Designing a minibinder against a bacterial N-acetyltransferase domain

How does a small protein grip a surface where charged and oily side chains lie side by side? Covering hydrophobic groups usually helps, but taking water away from a charge is costly unless a partner replaces it. That was the problem posed by our target, a bacterial N-acetyltransferase domain-containing protein, at a site built from helices and loops.

The target sequence: MSDIEIRRATADDIPAIVAMLADDPLGARRESPDDPAPYLAAFERLDRDPQQRLVVAVRNGRTVGTLQLTVIPGLSRRGATRSIVEGVRIHSEERGGGLGTQLIEWAVEESRREGCALVQLTSDATRIDAHRFYERLGFEASHVGFKLPLI

The starting binder, 90 residues long: GLKLKIRVWPAKHLEFYGMDYDEFELVGEFKNENYEIEVYQDKKDPNVFIVQVYDKDGELLLVTLFESEEKPLSVDEIIELTLEIIKEYQ

Predicted starting complex, target first:
């Protein structure tokens, strides 16, 4: 019943965001929540970039979700702008309550306000539930992503 | 070292999880009448395993991270520990 506020993250939100990133089987290996320096440095870069929208969802004063929206001007398709959604995390206590839908719908509407012609994201092919979730929201699995590790 | 770190995520706590095949390799599988278990090992750290557990209908039930200190656990040891963990989450 309590309302969710979605707003831009501040530096004070970073510990909660990193904790949510680390509360994941892969994230537990990748993230270092006890070492804030690299996250704060990255946040400084994100915060000053007008094309970057790191946001948090707040309920009752507590950070319960996060996502990063990147707005990308393009030359192709007659100069169409698009956006990318990434880093979507829901606090474990809030999962199953529709917050994921609220965050993605916020990102879609924010993309419309920015004049984006489309919103895209990538999802791991092995997570059928994530694919069904995004398809219910109107996303189409129409492309293949390629990654090349550089380290 | 005798230390083994185990973390468990029930599937309902994993809204957007997916395996990263660039970092992990499938090294074992187990199936009985109730469960299917896939064992993945970190390609760079043989002491690290992620285990994905599915029910008989193919739905994800839980994911477990195993980290040993001195030497890697065997796949059989991982499967045995996983079966005990499943009992705790039913």

All structures were modelled, and it was computation, not experiment, that decided whether a mutation strengthened binding, weakened it or left it alone. A script made each variant from the best design so far, which we will call the template.

1. The first variant was R7I+D20E+E59D. The binder's R7, on strand 1, formed a salt bridge with target D23. Its loop residue D20 touched target L26 and paired with R30 and K147, while its E59 sat near the like charge of target D129. Predicted binding was greatly reduced, and the binder could not be placed reliably. Losing the R7 salt bridge was a plausible cause, though no mutation was tested alone.

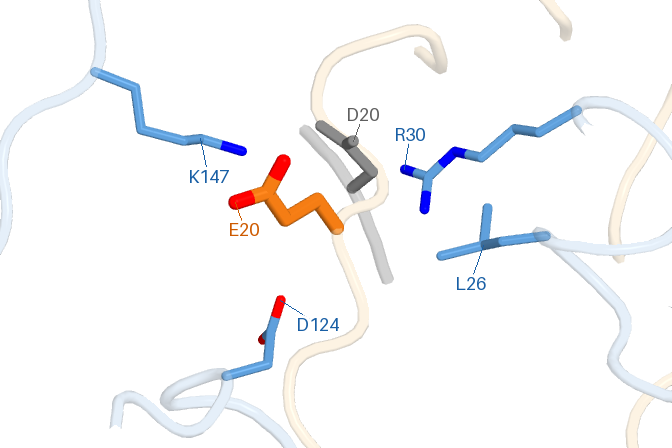
D20E is overlaid on the template near target L26, R30, D124 and K147, with the old side chain gray, the new one orange and target residues blue. Throughout, dashed lines are the polar contacts of just the one model drawn; the text goes by what most predictions agree on, which may be fewer bonds.

2. E15L+D22N+E59D changed three binder loop residues. E15 only grazed target I90, R95, G100 and R127, D22 paired with target K147, and E59 lay near target D129. The variant came out ahead in the prediction and became the template. L15 now rested on target A130 and F133, N22 met target P149, and D59 formed a salt bridge with target R132. The hydrophobic contact and the new charge pair probably outweighed the loss of the bridges to K147, but their shares could not be separated.

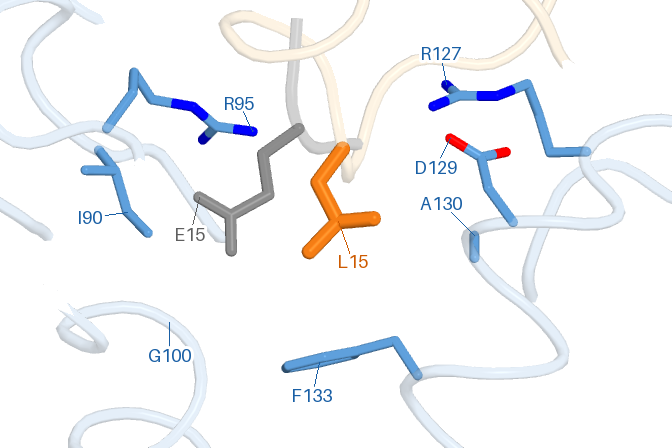
E15L is shown among target I90, R95, G100, R127, D129, A130 and F133.

3. Next came F24I+I50L+D59E. On the binder's strands, F24 lay against target L26 and I50 against target P25 and L26, while loop residue D59 paired with target R132. This variant underperformed badly in silico, with no dependable binding mode. The fit around P25 and L26 may have required particular shapes as well as hydrophobicity, and restoring glutamate at 59 may have added to the cost.

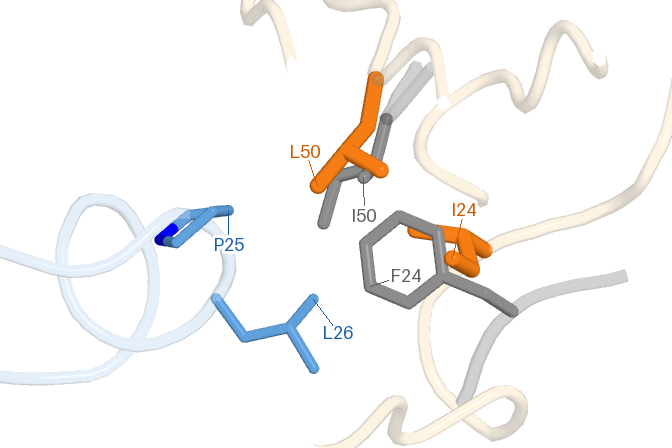
I50L and F24I are shown beside target P25 and L26.

4. In W9V+H13W+L65Y, the binder's W9 had hydrogen-bonded to target D23 and covered D23, D24, P25 and A28. Its H13 had touched target R95, and its L65 target R29. The combination was computed to be strongly unfavorable and gave no trustworthy complex. Valine has neither the broad face of tryptophan nor its ring NH, which made W9V a natural suspect, although the two bulkier replacements could also have interfered.

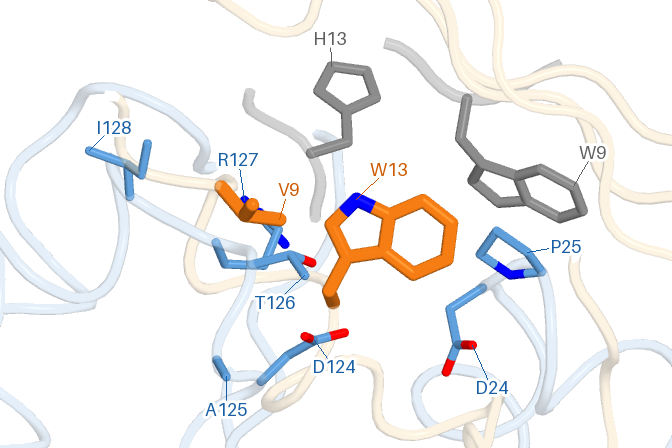
W9V and H13W are overlaid on the template, with target D24, P25 and D124 through I128.

5. L15Y+D20Q+D59S replaced the binder's leucine on target A130 and F133, along with the aspartates that paired with target R30 and R132. It came out far behind in the prediction. Y15 touched target G100 and F133, Q20 kept only the contact with target L26, and S59 scarcely reached R132. Removing two salt bridges offered a likely explanation, with the tyrosine's role unresolved.

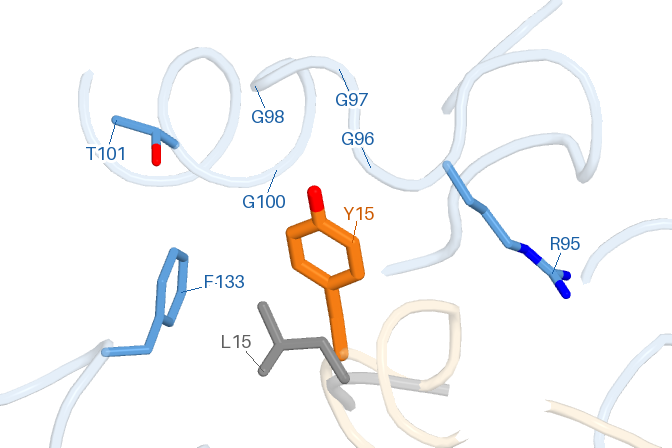
L15Y is shown with target R95 through G98, G100, T101 and F133.

6. H13I+L15D altered the binder loop where H13 leaned on target R95 and L15 on target A130 and F133. Predicted binding was sharply reduced, and the model found no convincing placement. Aspartate probably suited that hydrophobic patch poorly. Still, the starting design had docked with glutamate there, so charge alone seemed insufficient to explain the result, and H13I may have contributed.

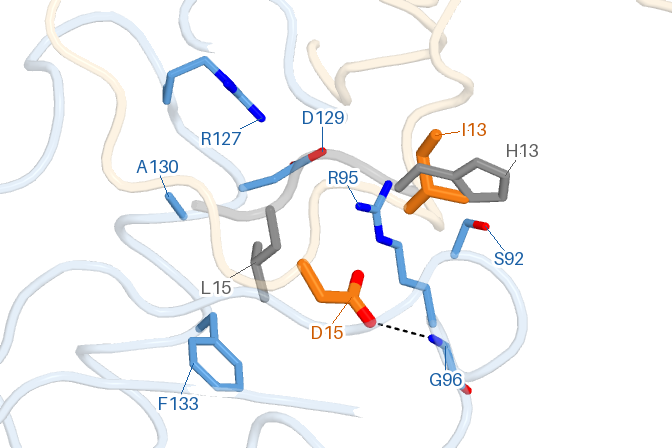
L15D and H13I are shown near target S92, R95, A130 and F133.

7. L14E changed a binder loop residue that lay against target D24 and P25 and made a backbone hydrogen bond to target R127. The variant underperformed in silico. The binder shifted, and E14 now touched target G98 and F133, hydrogen-bonding to the G98 backbone. Binder Y17 gained target D24, but L15, F16 and Y17 lost target A130, Y134 and L26, respectively. The leucine apparently helped hold the whole loop in position.

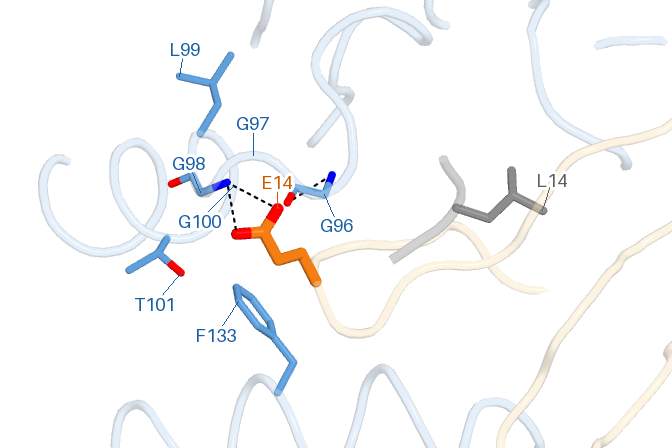
L14E is shown with the template overlaid on the variant, near target G96 through T101 and F133.

8. V48T+V63T put hydroxyl groups on two binder strands, where V48 had touched target R29 and V63 target P25. The pair was computed to be highly unfavorable, leaving the binder's position uncertain. Threonine is close to valine in size and shape, so added polarity was the likelier problem, at either position or both.

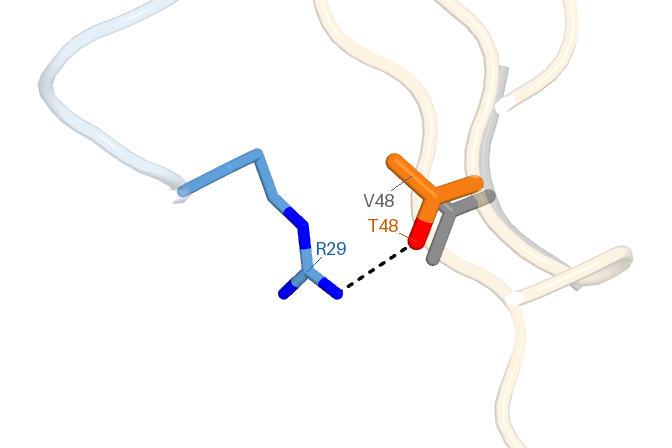
V48T is shown next to target R29.

9. K12Q+E23N neutralized two binder loop residues. K12 had only brushed target R95, whereas E23 had formed a salt bridge with target R30. The variant fell far behind in the prediction, and no reliable complex emerged. The earlier contacts pointed toward the loss of a partner for R30, without clearing K12Q.

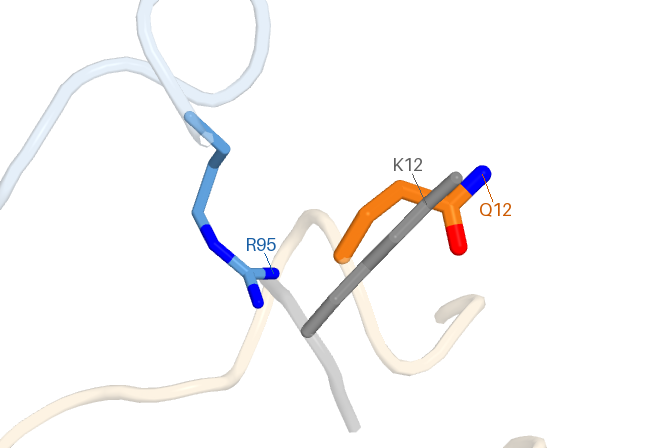
K12Q is shown next to target R95.

10. V63Y enlarged the valine on binder strand 5 that sat against target P25. Predicted binding was reduced by a wide margin, with no credible docking arrangement. The aromatic ring probably needed more room than the space beside the proline allowed.

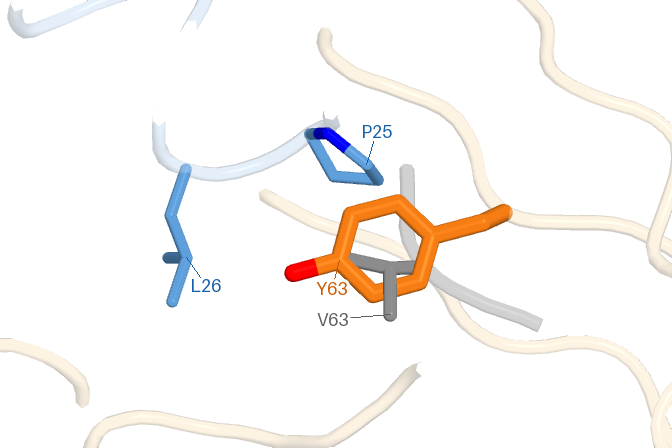
V63Y is shown with target P25 and L26.

11. G18N added a side chain to the binder loop, where glycine had made only glancing contact with target L26 and D124. This variant outperformed the template in silico and took its place. N18 settled against target S123 and D124 and hydrogen-bonded to the D124 backbone. Binder Y21 also gained a hydrogen bond to D124, and binder F16 reached target I104. The asparagine seemed to fill a polar gap and help seat its neighbors, and here the credit belonged to one mutation.

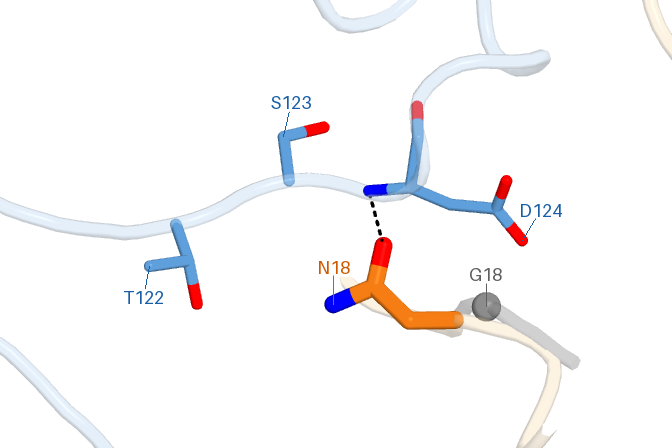
G18N is shown beside target T122, S123 and D124.

12. E70D shortened a binder loop residue that had no lasting contact with the target. Predicted binding was essentially unchanged, and the template was retained. D70 also stayed clear of the target. A contact between binder K12 and target R95 disappeared, apparently at little cost.

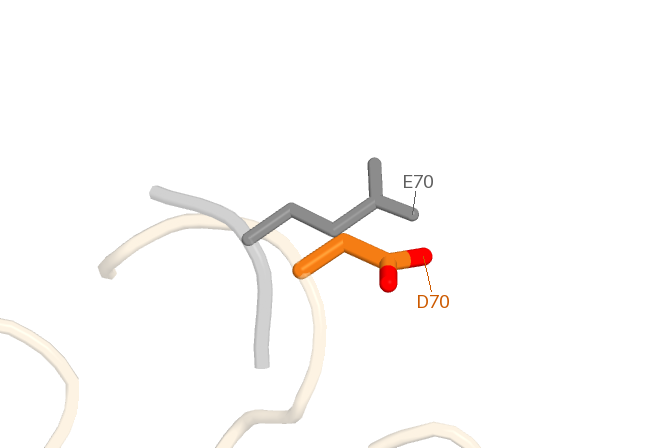
E70D is shown with no target residue close enough to draw.

13. F16Y added a hydroxyl to the binder ring that nestled among target V88, I90, G100, I104, F133 and Y134. The mutation was computed to be unfavorable. Y16 kept V88, I104 and Y134 but lost the others, and binder Y21 and Y54 lost hydrogen bonds to target T126. This largely hydrophobic pocket probably accommodated the longer, more polar side chain less well.

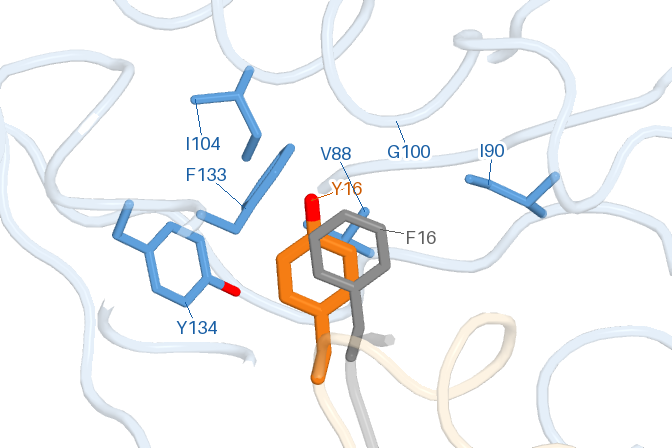
F16Y is shown among target V88, I90, G100, I104, F133 and Y134.

14. In W9R+L14G+D45T, the binder's W9 had covered target D23 through P25 and A28. Its L14 had contacted target D24, P25 and R127, and its D45 had paired with target R29. The variant underperformed severely in silico and could not be docked with confidence. Giving up two hydrophobic side chains around P25 and a salt bridge at once was probably too much.

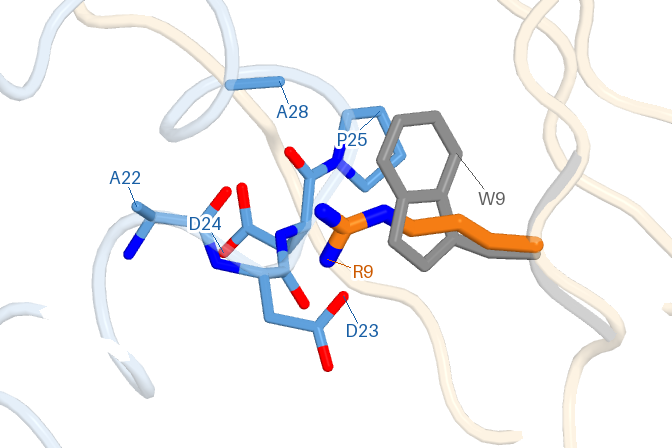
W9R is overlaid on the template near target A22, D23, D24, P25 and A28.

15. H13D+V48A changed the binder's loop histidine, which touched target S92 and R95, and its strand 4 valine, which touched target R29. Predicted binding was improved, and both mutations were carried forward. D13 formed a salt bridge with R95, while A48 still reached R29. Binder D42 gained a bridge to R29 and binder D20 closed in on target R30, although binder K12 and L14 lost contact with target R95 and D24, respectively. Better pairing with the arginines was the likely benefit, but neither mutation was isolated.

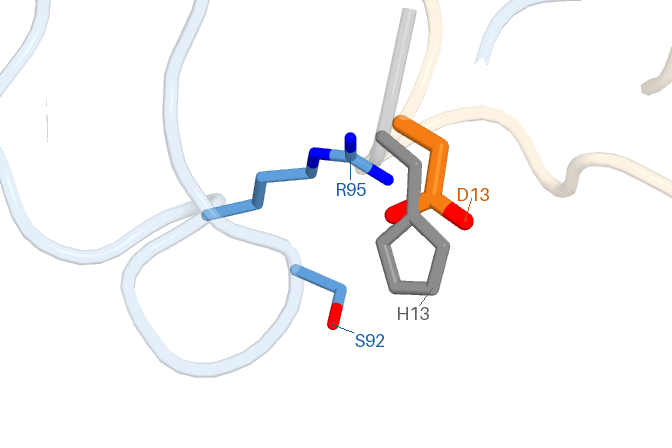
H13D is shown with target S92 and R95.

16. L4V+S68D+P72S involved two strand positions and a loop position of the binder, none in steady contact with the target. It came out about level in the prediction and was not adopted. The new residues also stayed off the interface, and binder Y17 lost its contact with target L26 without evident penalty.

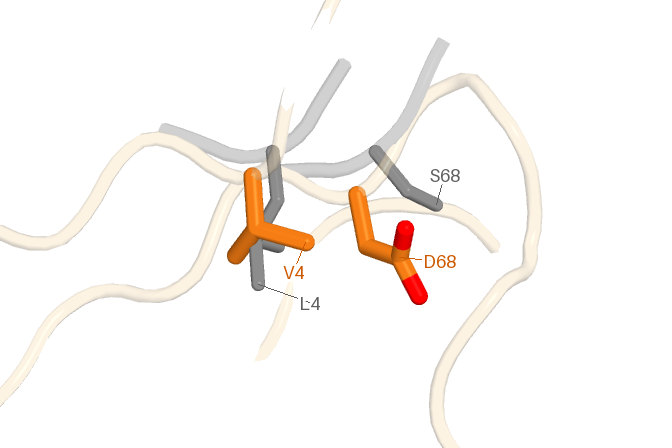
L4V and S68D are shown with no target residue close enough to draw.

17. L26K+F49Y+S68D changed the binder's own L26 and two other strand residues, all lacking persistent target contacts. The variant performed much like the template in silico, so the template stayed. None of the replacements engaged the target, which probably explained the tolerance, though binder Y17 again slipped off target L26.

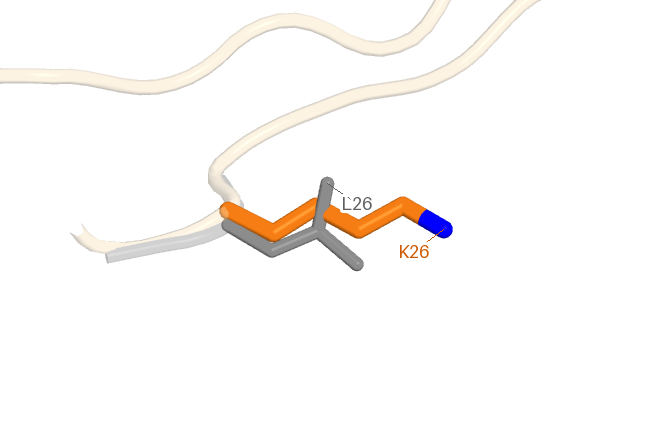
The binder's L26K is shown with no target residue nearby.

18. L26K+K44E+P72S altered one strand residue and two loop residues of the binder, none with a regular partner on the target. Predicted binding was about unchanged, and the mutations were not kept. No steady contacts formed, so even the charge reversal presumably lay too far from the interface to matter.

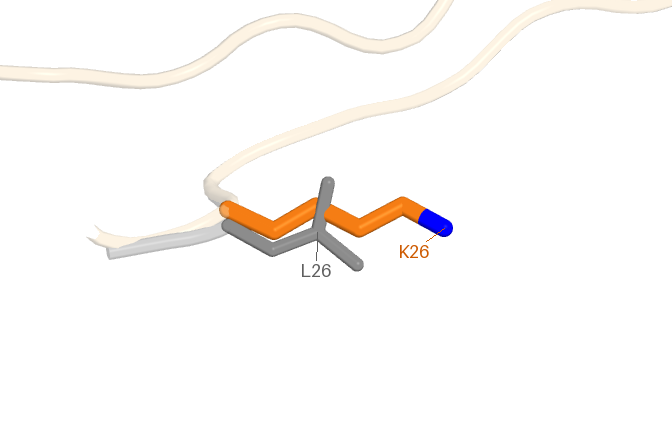
The binder's L26K is shown in this variant, with no target residue in drawing range.

The best design overall was variant 15, which carried H13D+E15L+G18N+D22N+V48A+E59D relative to the start. It came out far ahead of the starting design in the prediction, with a confidently modelled interface.

Its sequence: GLKLKIRVWPAKDLLFYNMDYNEFELVGEFKNENYEIEVYQDKKDPNAFIVQVYDKDGDLLLVTLFESEEKPLSVDEIIELTLEIIKEYQ

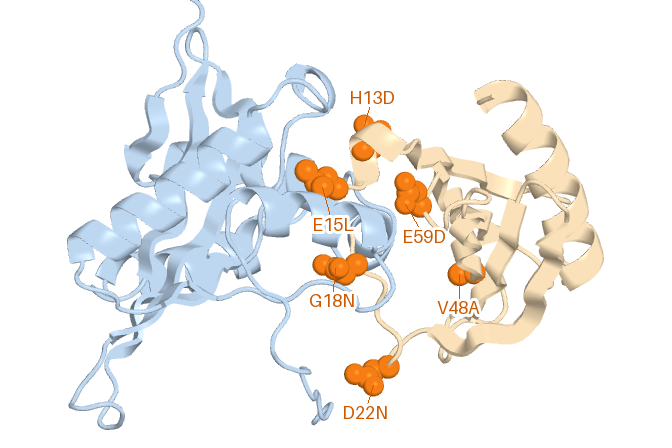
The final complex is shown with the target pale blue, the binder pale orange and the side chains that differ from the start as orange spheres.

So what did this target want from a binder? The predictions favored a loop with hydrophobic anchors: L14 on target P25, L15 on target A130 and F133, and F16 in the pocket lined by target V88, I90, I104, F133 and Y134. Beside these, they favored hydrogen bonds from binder N18 and Y21 to target D124. The best design also kept W9, F24, I50 and a compact V63 around target P25 and L26, although the first three were only ever mutated alongside other positions.

Around these anchors, the predictions favored acidic side chains facing the target's arginines: binder D13 for R95, D20 and E23 for R30, D42, D45 and E67 for R29, and D59 for R132. Binder R7 supplied the opposite charge for target D23, and a small alanine sufficed at binder position 48. Support for these choices came from modelled contacts and combined mutations.

The clearest things to avoid were glutamate at binder position 14 and tyrosine at 16 or 63, each computed to be unfavorable alone. Combinations that removed salt bridges to the arginines or made hydrophobic contacts polar also fared poorly, while mutations away from the interface left predicted binding about where it was.